Mutating a nanobody against ferrous iron transport protein A

Our target is ferrous iron transport protein A from Clostridiaceae: MMPLSFVNSGEVVEIIKIVGNENFVKRLMEMGFNTGSQVKMVKNSDGNLIVGLGEGRIVLGRAMAGKVMVSN

Our starting binder is this nanobody, numbered sequentially along its chain: QVQLVESGGGLVQAGGSLRLSCAASGRSFIIFDSGWFRQAPGKEREFVAAIYRSDGSTYYADSVKGRFTISRDNAKNTVYLQMNSLKPEDTAVYYCAALVLELSGRGGDAYVYWGQGTQVTVSS

In silico complex, binder last:
């Protein structure tokens, strides 16, 4: 288990949980970050990250990505 | 290229303390997020602790929460792991990882670098 922010570009990982207050967790789950979902790290950069979730891509703030725990 | 080097590992009695250091070196780089991971023989590498550059917030694995503290010295490009109340189950090779932007390479891209590890052995 590791923070999503430590996943290199090109890797696919599975969401295990989201850490944070109830509102933050609910907000991310509504965007599709549910336990068991696969996420592809499209671009890991110094600002925002681009991740693949389902058929779409999401721009995710680095602080938010650090609270998404993934496999591997 | 950027290199991460861990130090401070060793043999310690149960209940004891150790402080690990992870120093980054290289040319023209910025360290963003840093973390500590560990791997015991025959087991997968597991997350221990992280510290985030944006807000300085920290996050810990449940197994170490309250006993371990991650901290960072930006001037020295060094991250620390203070390990207190050590248990035999804390025995592992400890690795640091960091998200690093190399300023002389591709602009805006960052890469995760790993150290070579330092052994921590906690005897009963």
């Amino acid at each position: 288990m590791m923070p999503l922010s430590f996943v290199n570009s090109g890797e696919v990982v599975e969401i295990i949980k989201i850490v944070g207050n109830e509102n933050f967790v609910k907000r991310l789950m509504e965007m599709g970050f549910n336990t068991g979902s696969q996420v592809k790290m499209v671009k890991n950069s110094d600002g925002n990250l681009i991740v693949g979730l389902g058929e779409g891509r999401i721009v995710l703030g680095r602080a938010m990505a650090g609270k998404v725990m993934v496999s591997n | 290229q950027v290199q991460l080097v861990e130090s401070g590992g060793g043999l310690v009695q149960a209940g004891g303390s150790l402080r690990l250091s992870c120093a980054a070196s290289g040319r023209s780089f910025i360290i963003f997020d840093s973390g500590w991971f560990r791997q015991a023989p025959g087991k997968e590498r597991e997350f221990v602790a992280a510290i985030y550059r944006s807000d300085g917030s920290t996050y810990y694995a449940d197994s170490v929460k309250g006993r371990f503290t991650i901290s960072r010295d930006n001037a020295k490009n060094t991250v620390y792991l203070q390990m207190n109340s050590l248990k035999p189950e804390d025995t592992a090779v400890y690795y640091c990882a960091a998200l690093v932007l190399e300023l002389s390479g591709r602009g805006g891209d960052a890469y995760v670098y790993w150290g070579q590890g330092t052994q921590v052995t906690v005897s009963s």

Every structure and outcome here comes from computational prediction, not from an assay.

The first mutant changes the binder's tyrosine 52 to isoleucine, alanine 97 to lysine and aspartate 109 to tryptophan. The original residues, respectively, hydrogen-bond to the target's Gly66 backbone, touch its Phe6 and form a salt bridge with its Lys43. Predicted affinity is greatly diminished versus the start, which remains the running best. No reliable binding pose emerges, so contacts cannot tell us which mutation is responsible.

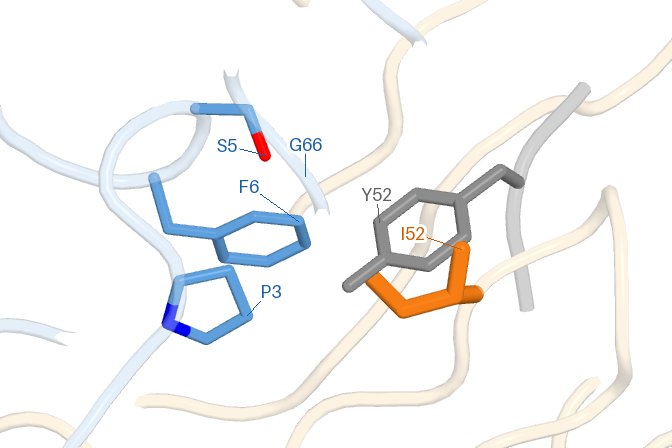
Tyrosine 52 to isoleucine, with the old side chain gray, the new one orange, and target Pro3, Ser5, Phe6 and Gly66 blue. Throughout, dashed lines are the polar contacts of just the one model drawn; only those that persist from model to model count as bonds in the text.

Next, leucine 101 goes to valine and glycine 108 to arginine. The leucine rests on target Asp46, which the glycine only grazes. This mutant is predicted to be affinity-enhancing and becomes the running best. Val101 keeps its contact, while Arg108 forms a salt bridge with Asp46, a pairing of opposite charges that plausibly explains the gain.

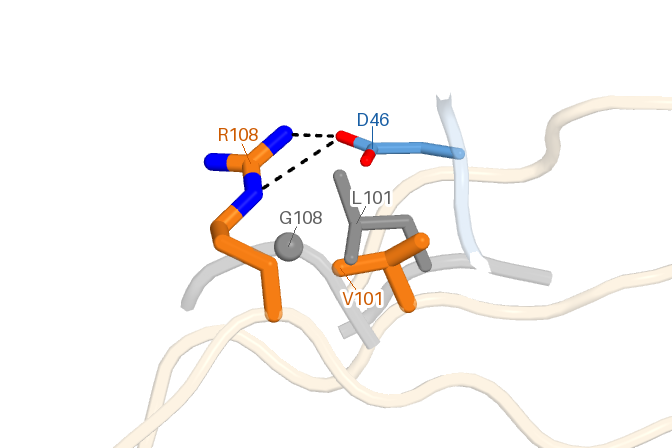
Glycine 108 to arginine and leucine 101 to valine, with target Asp46.

Now valine 101, against target Asp46, goes to threonine, and valine 112, against target Phe6 and Asn8, to phenylalanine. Incorporating these is expected to reduce affinity. Thr101 adds a hydrogen bond to Asp46, but Phe112 loses both the packing and the backbone hydrogen bond with Asn8. The rigid ring may fit poorly there.

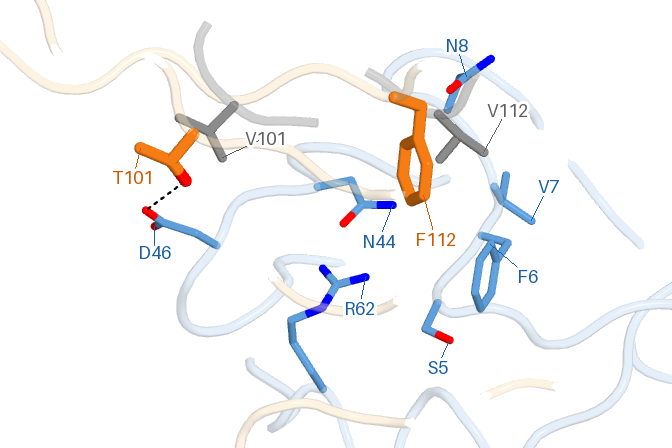
Valine 112 to phenylalanine and valine 101 to threonine, with target Phe6, Asn8 and Asp46.

Consider aspartate 33 to methionine with valine 112 to tyrosine. The aspartate pairs with target Arg62, and the valine touches target Phe6 and Asn8. Versus the running best, this is predicted to be much the weaker binder. There is no dependable pose to inspect, though it is another setback involving a ring at 112.

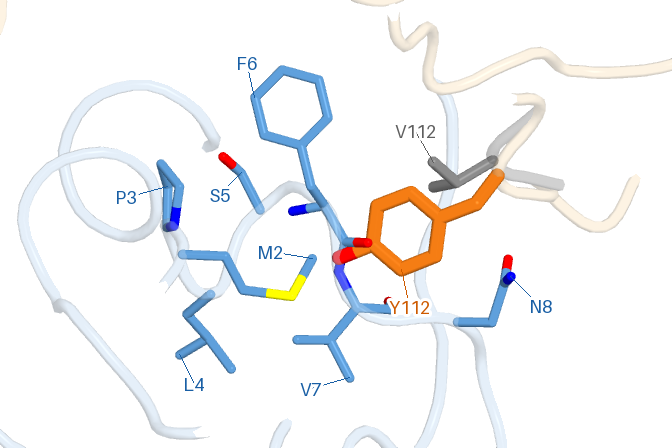
Valine 112 to tyrosine, laid onto the earlier design's pose, with target Met2 through Asn8.

The next mutant takes alanine 50 to leucine and valine 112 to arginine, both at positions touching target Phe6. Computed affinity is improved, and both mutations carry forward. Leu50 also reaches target Pro3. Arg112 keeps the bond to target Asn8, and adds packing on the target's Met2, a hydrogen bond to its Phe6 backbone and a salt bridge with its Glu11. A flexible chain with a positive tip seems to suit this spot better than a ring, although the leucine may share the credit.

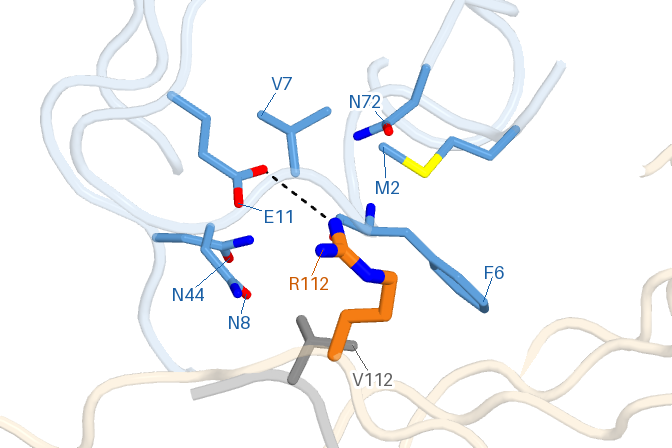
Valine 112 to arginine, with target Met2, Phe6, Asn8 and Glu11.

Then leucine 50 goes to tyrosine, tyrosine 59 to tryptophan and arginine 108 to valine. On the target, the leucine touches Pro3 and Phe6, the tyrosine Lys17 and Val19, and the arginine Asp46. The prediction classes this mutant as affinity-lowering. The new residues give up the Pro3 contact, the Lys17 hydrogen bond and the Asp46 packing, and binder Tyr52 leaves target Gly66. Any of these losses could contribute.

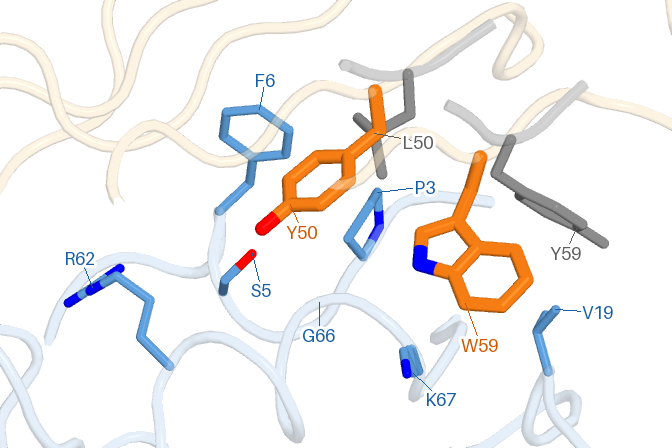
Leucine 50 to tyrosine and tyrosine 59 to tryptophan, with target Pro3, Phe6, Val19 and Gly66.

In the binder's CDR1 loop, phenylalanine 32 goes to leucine and aspartate 33 to leucine. The old residues lie against target Arg62 and Phe6, respectively. Incorporating the pair is predicted to reduce affinity sharply. The binder shifts, putting Leu32 on target Ala63 and Leu33 on target Phe6 and Gly66. Binder Leu50 and Leu99 both come off Phe6, which may be the costly part.

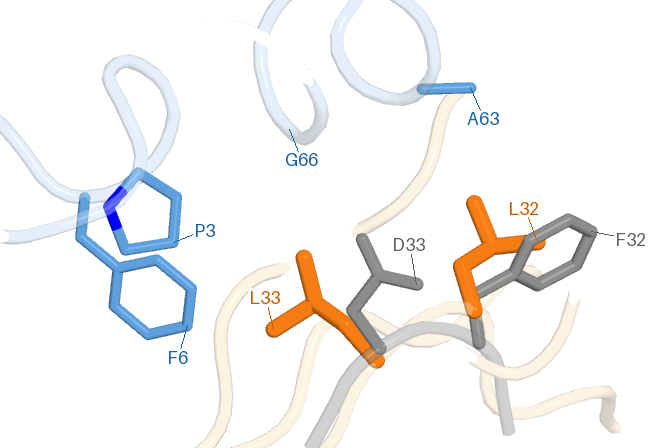
Aspartate 33 to leucine and phenylalanine 32 to leucine, the old binder laid onto the new pose, with target Phe6, Ala63 and Gly66.

Phenylalanine 32 to leucine returns, alongside tyrosine 52 to leucine and alanine 110 to valine. On the target, the phenylalanine touches Arg62, the tyrosine Gly66 and Lys67, and the alanine Asn44 and Ser45. Versus the running best, this is modelled as the weaker binder. Leu32 and Val110 preserve their contacts, but Leu52 moves to target Ala63 and has no hydroxyl to bond with Gly66. That may explain the drop, together with a lost salt bridge from binder Arg112 to target Glu11.

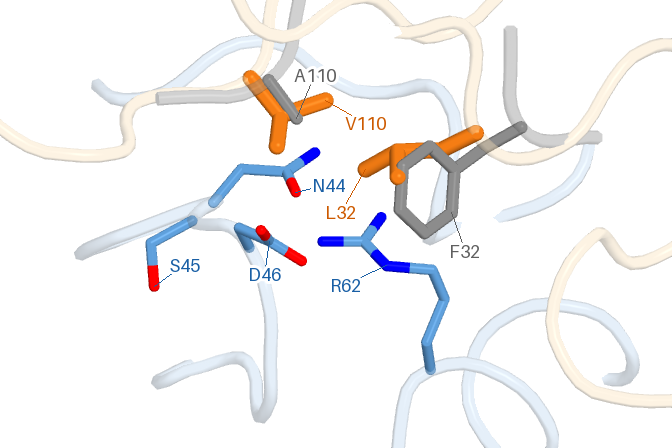
Alanine 110 to valine and phenylalanine 32 to leucine, with target Asn44, Ser45, Asp46 and Arg62.

Now take aspartate 33 to leucine, glutamate 102 to leucine and tyrosine 111 to threonine. The aspartate sits on target Phe6, the glutamate has no lasting contact, and the tyrosine brushes target Asn8. Predicted affinity is improved, making this the running best. The pose shifts, and Leu33 packs against target Ser5 and Phe6, while the other two remain peripheral. Removing a charge beside an aromatic ring may help, but Leu33 fares badly when paired with Leu32, so context evidently matters.

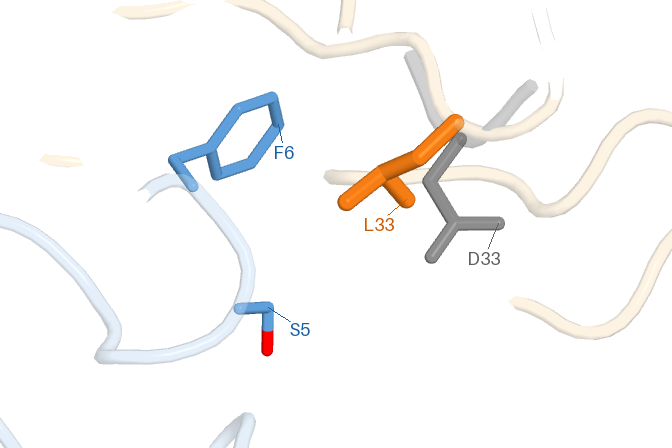
Aspartate 33 to leucine, the old binder laid onto the new pose, with target Ser5 and Phe6.

From here, phenylalanine 32, now spanning target Asn44, Ser45 and Asp46, goes to proline, and leucine 50, on target Phe6, to arginine. This mutant is computed to be affinity-lowering. The binder moves again, with Arg50 still on Phe6 but Pro32 only skimming target Arg62. Losing the ring's broad surface probably hurts, as might placing a charge beside Phe6.

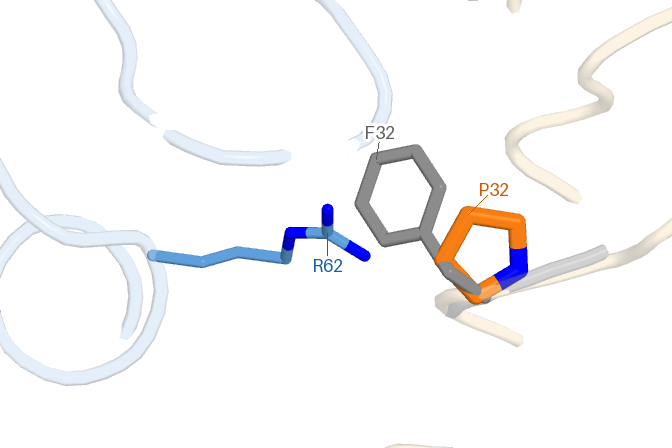
Phenylalanine 32 to proline, the old binder laid onto the new pose, with target Arg62.

In CDR2, tyrosine 52 goes to phenylalanine and tyrosine 59 to lysine. The first touches target Arg62, the second target Gly66 and Lys67. Incorporating both is expected to reduce affinity greatly. Phe52 stays on Arg62, but Lys59 loses Lys67, perhaps because like charges repel. The missing hydroxyl at 52 could also matter.

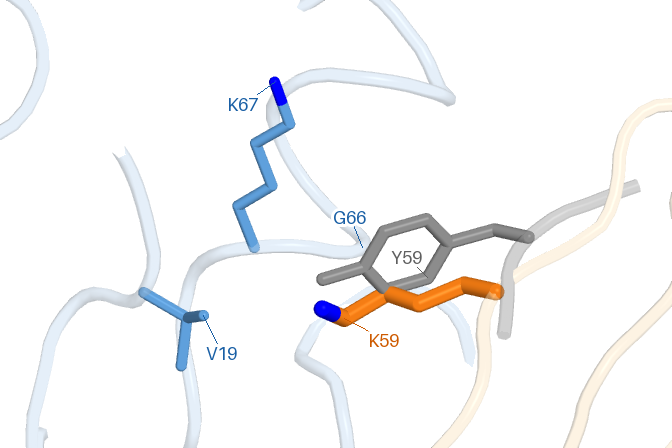
Tyrosine 59 to lysine, with target Val19, Gly66 and Lys67.

The next mutant pairs tyrosine 52 to phenylalanine with serine 54 to proline. The tyrosine leans on target Arg62, and the serine hydrogen-bonds to target Asp46. Versus the running best, the prediction is a far weaker binder. Pro54 makes no stable contact, the pose shifts, and binder Asp55 loses its salt bridge with Arg62. Proline cannot donate serine's hydrogen bond and may also distort the loop.

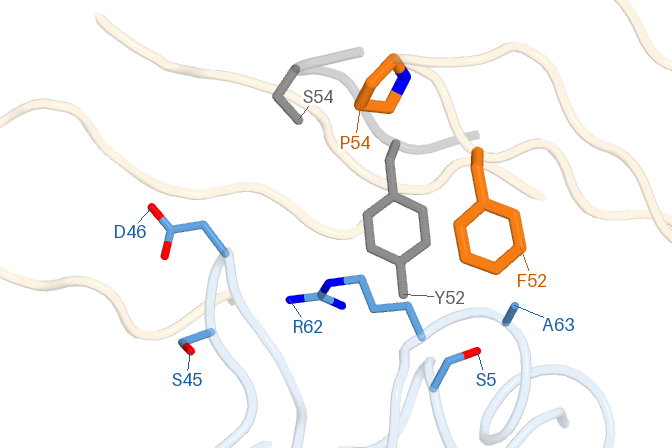
Tyrosine 52 to phenylalanine and serine 54 to proline, with target Asp46, Arg62 and Ala63.

Then come leucine 33 to threonine, aspartate 109 to asparagine and alanine 110 to glycine. The leucine touches target Ser5 and Phe6, and the other two contact target Ser9. Modelled affinity is improved, and all three carry forward. Thr33 keeps the packing and adds side-chain and backbone hydrogen bonds to target Asp46. Asn109 bonds to Ser9, while Gly110 lets go of it. Threonine, with both a methyl and a hydroxyl, seems suited to this mixed surface, though its effect is not isolated.

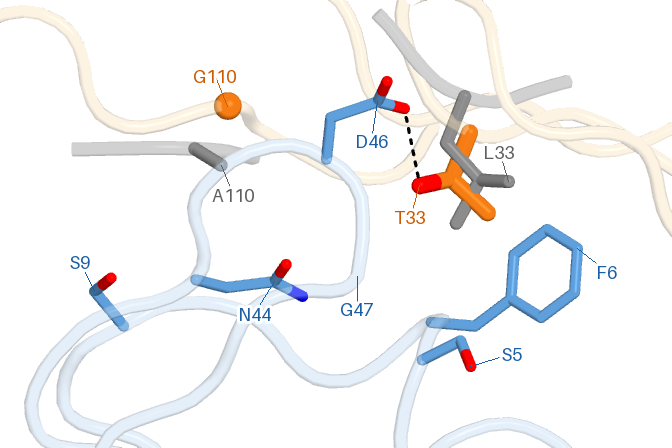
Leucine 33 to threonine and alanine 110 to glycine, with target Ser5, Phe6, Ser9 and Asp46.

Next, serine 57, in faint contact with target Arg62, goes to asparagine, and asparagine 109, bonded to target Ser9, to valine. The mutant is predicted to be affinity-lowering. Asn57 finds no consistent partner, and Val109 hardly reaches Ser9. The likely cost is the hydrogen bond, which valine's side chain cannot make.

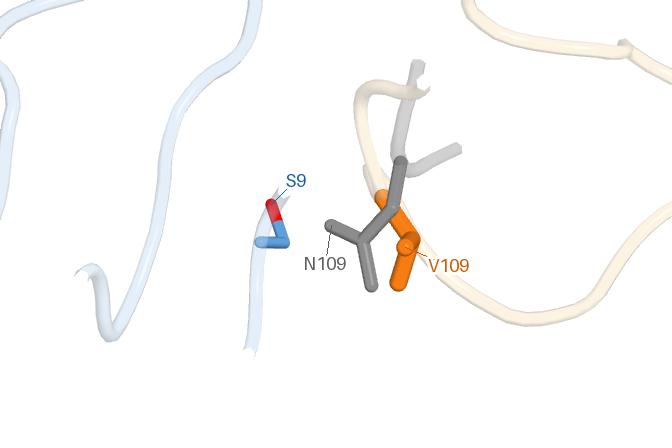
Asparagine 109 to valine, with target Ser9.

Consider tyrosine 52 to aspartate with glycine 110 to valine. The tyrosine now contacts target Ser5, Asp46, Gly47, Arg62 and Gly66, while the glycine grazes target Asn8. Incorporating these is computed to reduce affinity steeply. Asp52 only brushes Arg62, Val110 settles on target Asn44 and Ser45, and binder Thr33 and Arg53 lose their bonds to Asp46. Aspartate is probably too short to replace the ring, even with a positive charge nearby.

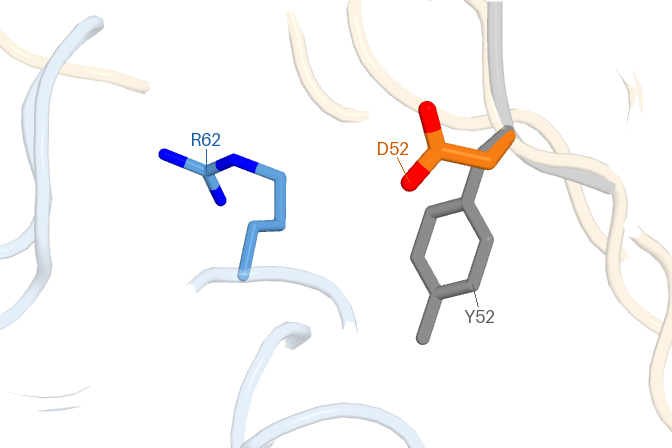
Tyrosine 52 to aspartate, the old binder laid onto the new pose, with target Arg62.

Now arginine 53, whose backbone bonds to target Asp46, goes to lysine, and leucine 99, on target Phe6, to valine. Versus the running best, this is predicted to be a much weaker binder. Both new residues keep those contacts, so the local picture does not explain the drop. Binder Phe32 and Thr33 each lose an interaction with Asp46, suggesting an indirect effect.

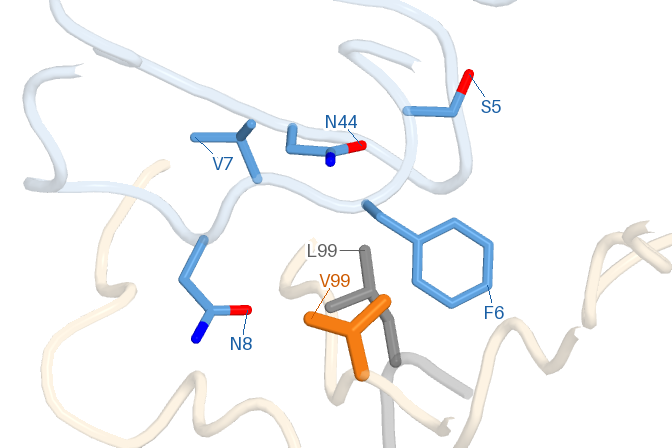
Leucine 99 to valine, with target Ser5, Phe6, Val7, Asn8 and Asn44.

Another mutant takes tyrosine 52 to valine, aspartate 55 to threonine and arginine 112 to methionine. The tyrosine hydrogen-bonds to target Ser5, Arg62 and Gly66, while the aspartate and arginine form salt bridges with target Arg62 and Glu11, respectively. Predicted affinity is greatly diminished. Val52 retains only packing on Arg62, Thr55 loses touch, and Met112 stays on target Met2 and Phe6 without the salt bridge. The combined loss of polar interactions is the likely reason.

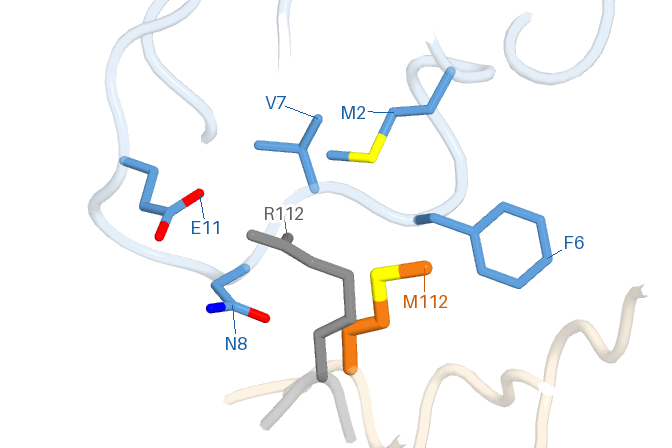
Arginine 112 to methionine, with target Met2, Phe6, Asn8 and Glu11.

The overall best is predicted to bind far better than the start. It carries Thr33, Leu50, Val101, Leu102, Arg108, Asn109, Gly110, Thr111 and Arg112, and reads: QVQLVESGGGLVQAGGSLRLSCAASGRSFIIFTSGWFRQAPGKEREFVALIYRSDGSTYYADSVKGRFTISRDNAKNTVYLQMNSLKPEDTAVYYCAALVVLLSGRGRNGTRYWGQGTQVTVSS

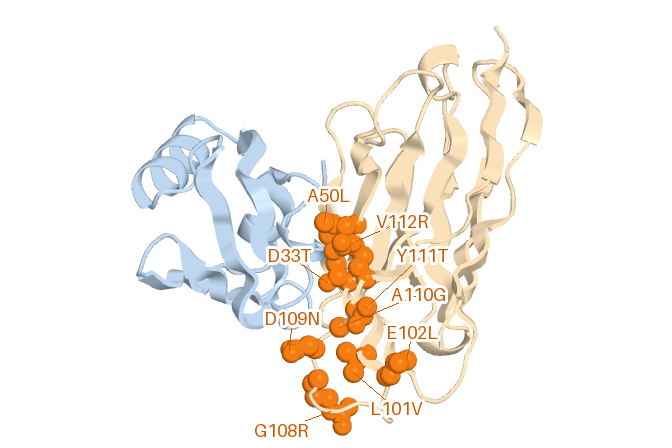
The final complex, with the target pale blue, the binder pale orange and side chains that differ from the start as orange spheres.

So what does this target want? The predictions favor a hydrophobic cover over its Met2, Pro3 and Phe6, supplied by binder Phe37, Phe47, Leu50, Ala97 and Leu99. They favor hydrogen bonds to its Asp46 from binder Thr33, Ser54 and the Arg53 backbone, and to its Ser9 from binder Asn109. They also favor complementary charges, with binder Asp55 facing target Arg62 and binder Arg112 facing target Glu11. Aromatic binder residues complete the interface: Phe32 on target Asp46, Tyr59 on target Gly66 and Lys67, and Tyr52 linking the target's Ser5, Asp46 and Arg62.

Every mutant that replaces one of those three rings fares worse. The predictions also disfavor mutants with a ring at binder position 112, tyrosine or arginine at 50, proline at 54 or valine at 109. Because these mutations always come with others, treat each as a caution rather than a proven cause.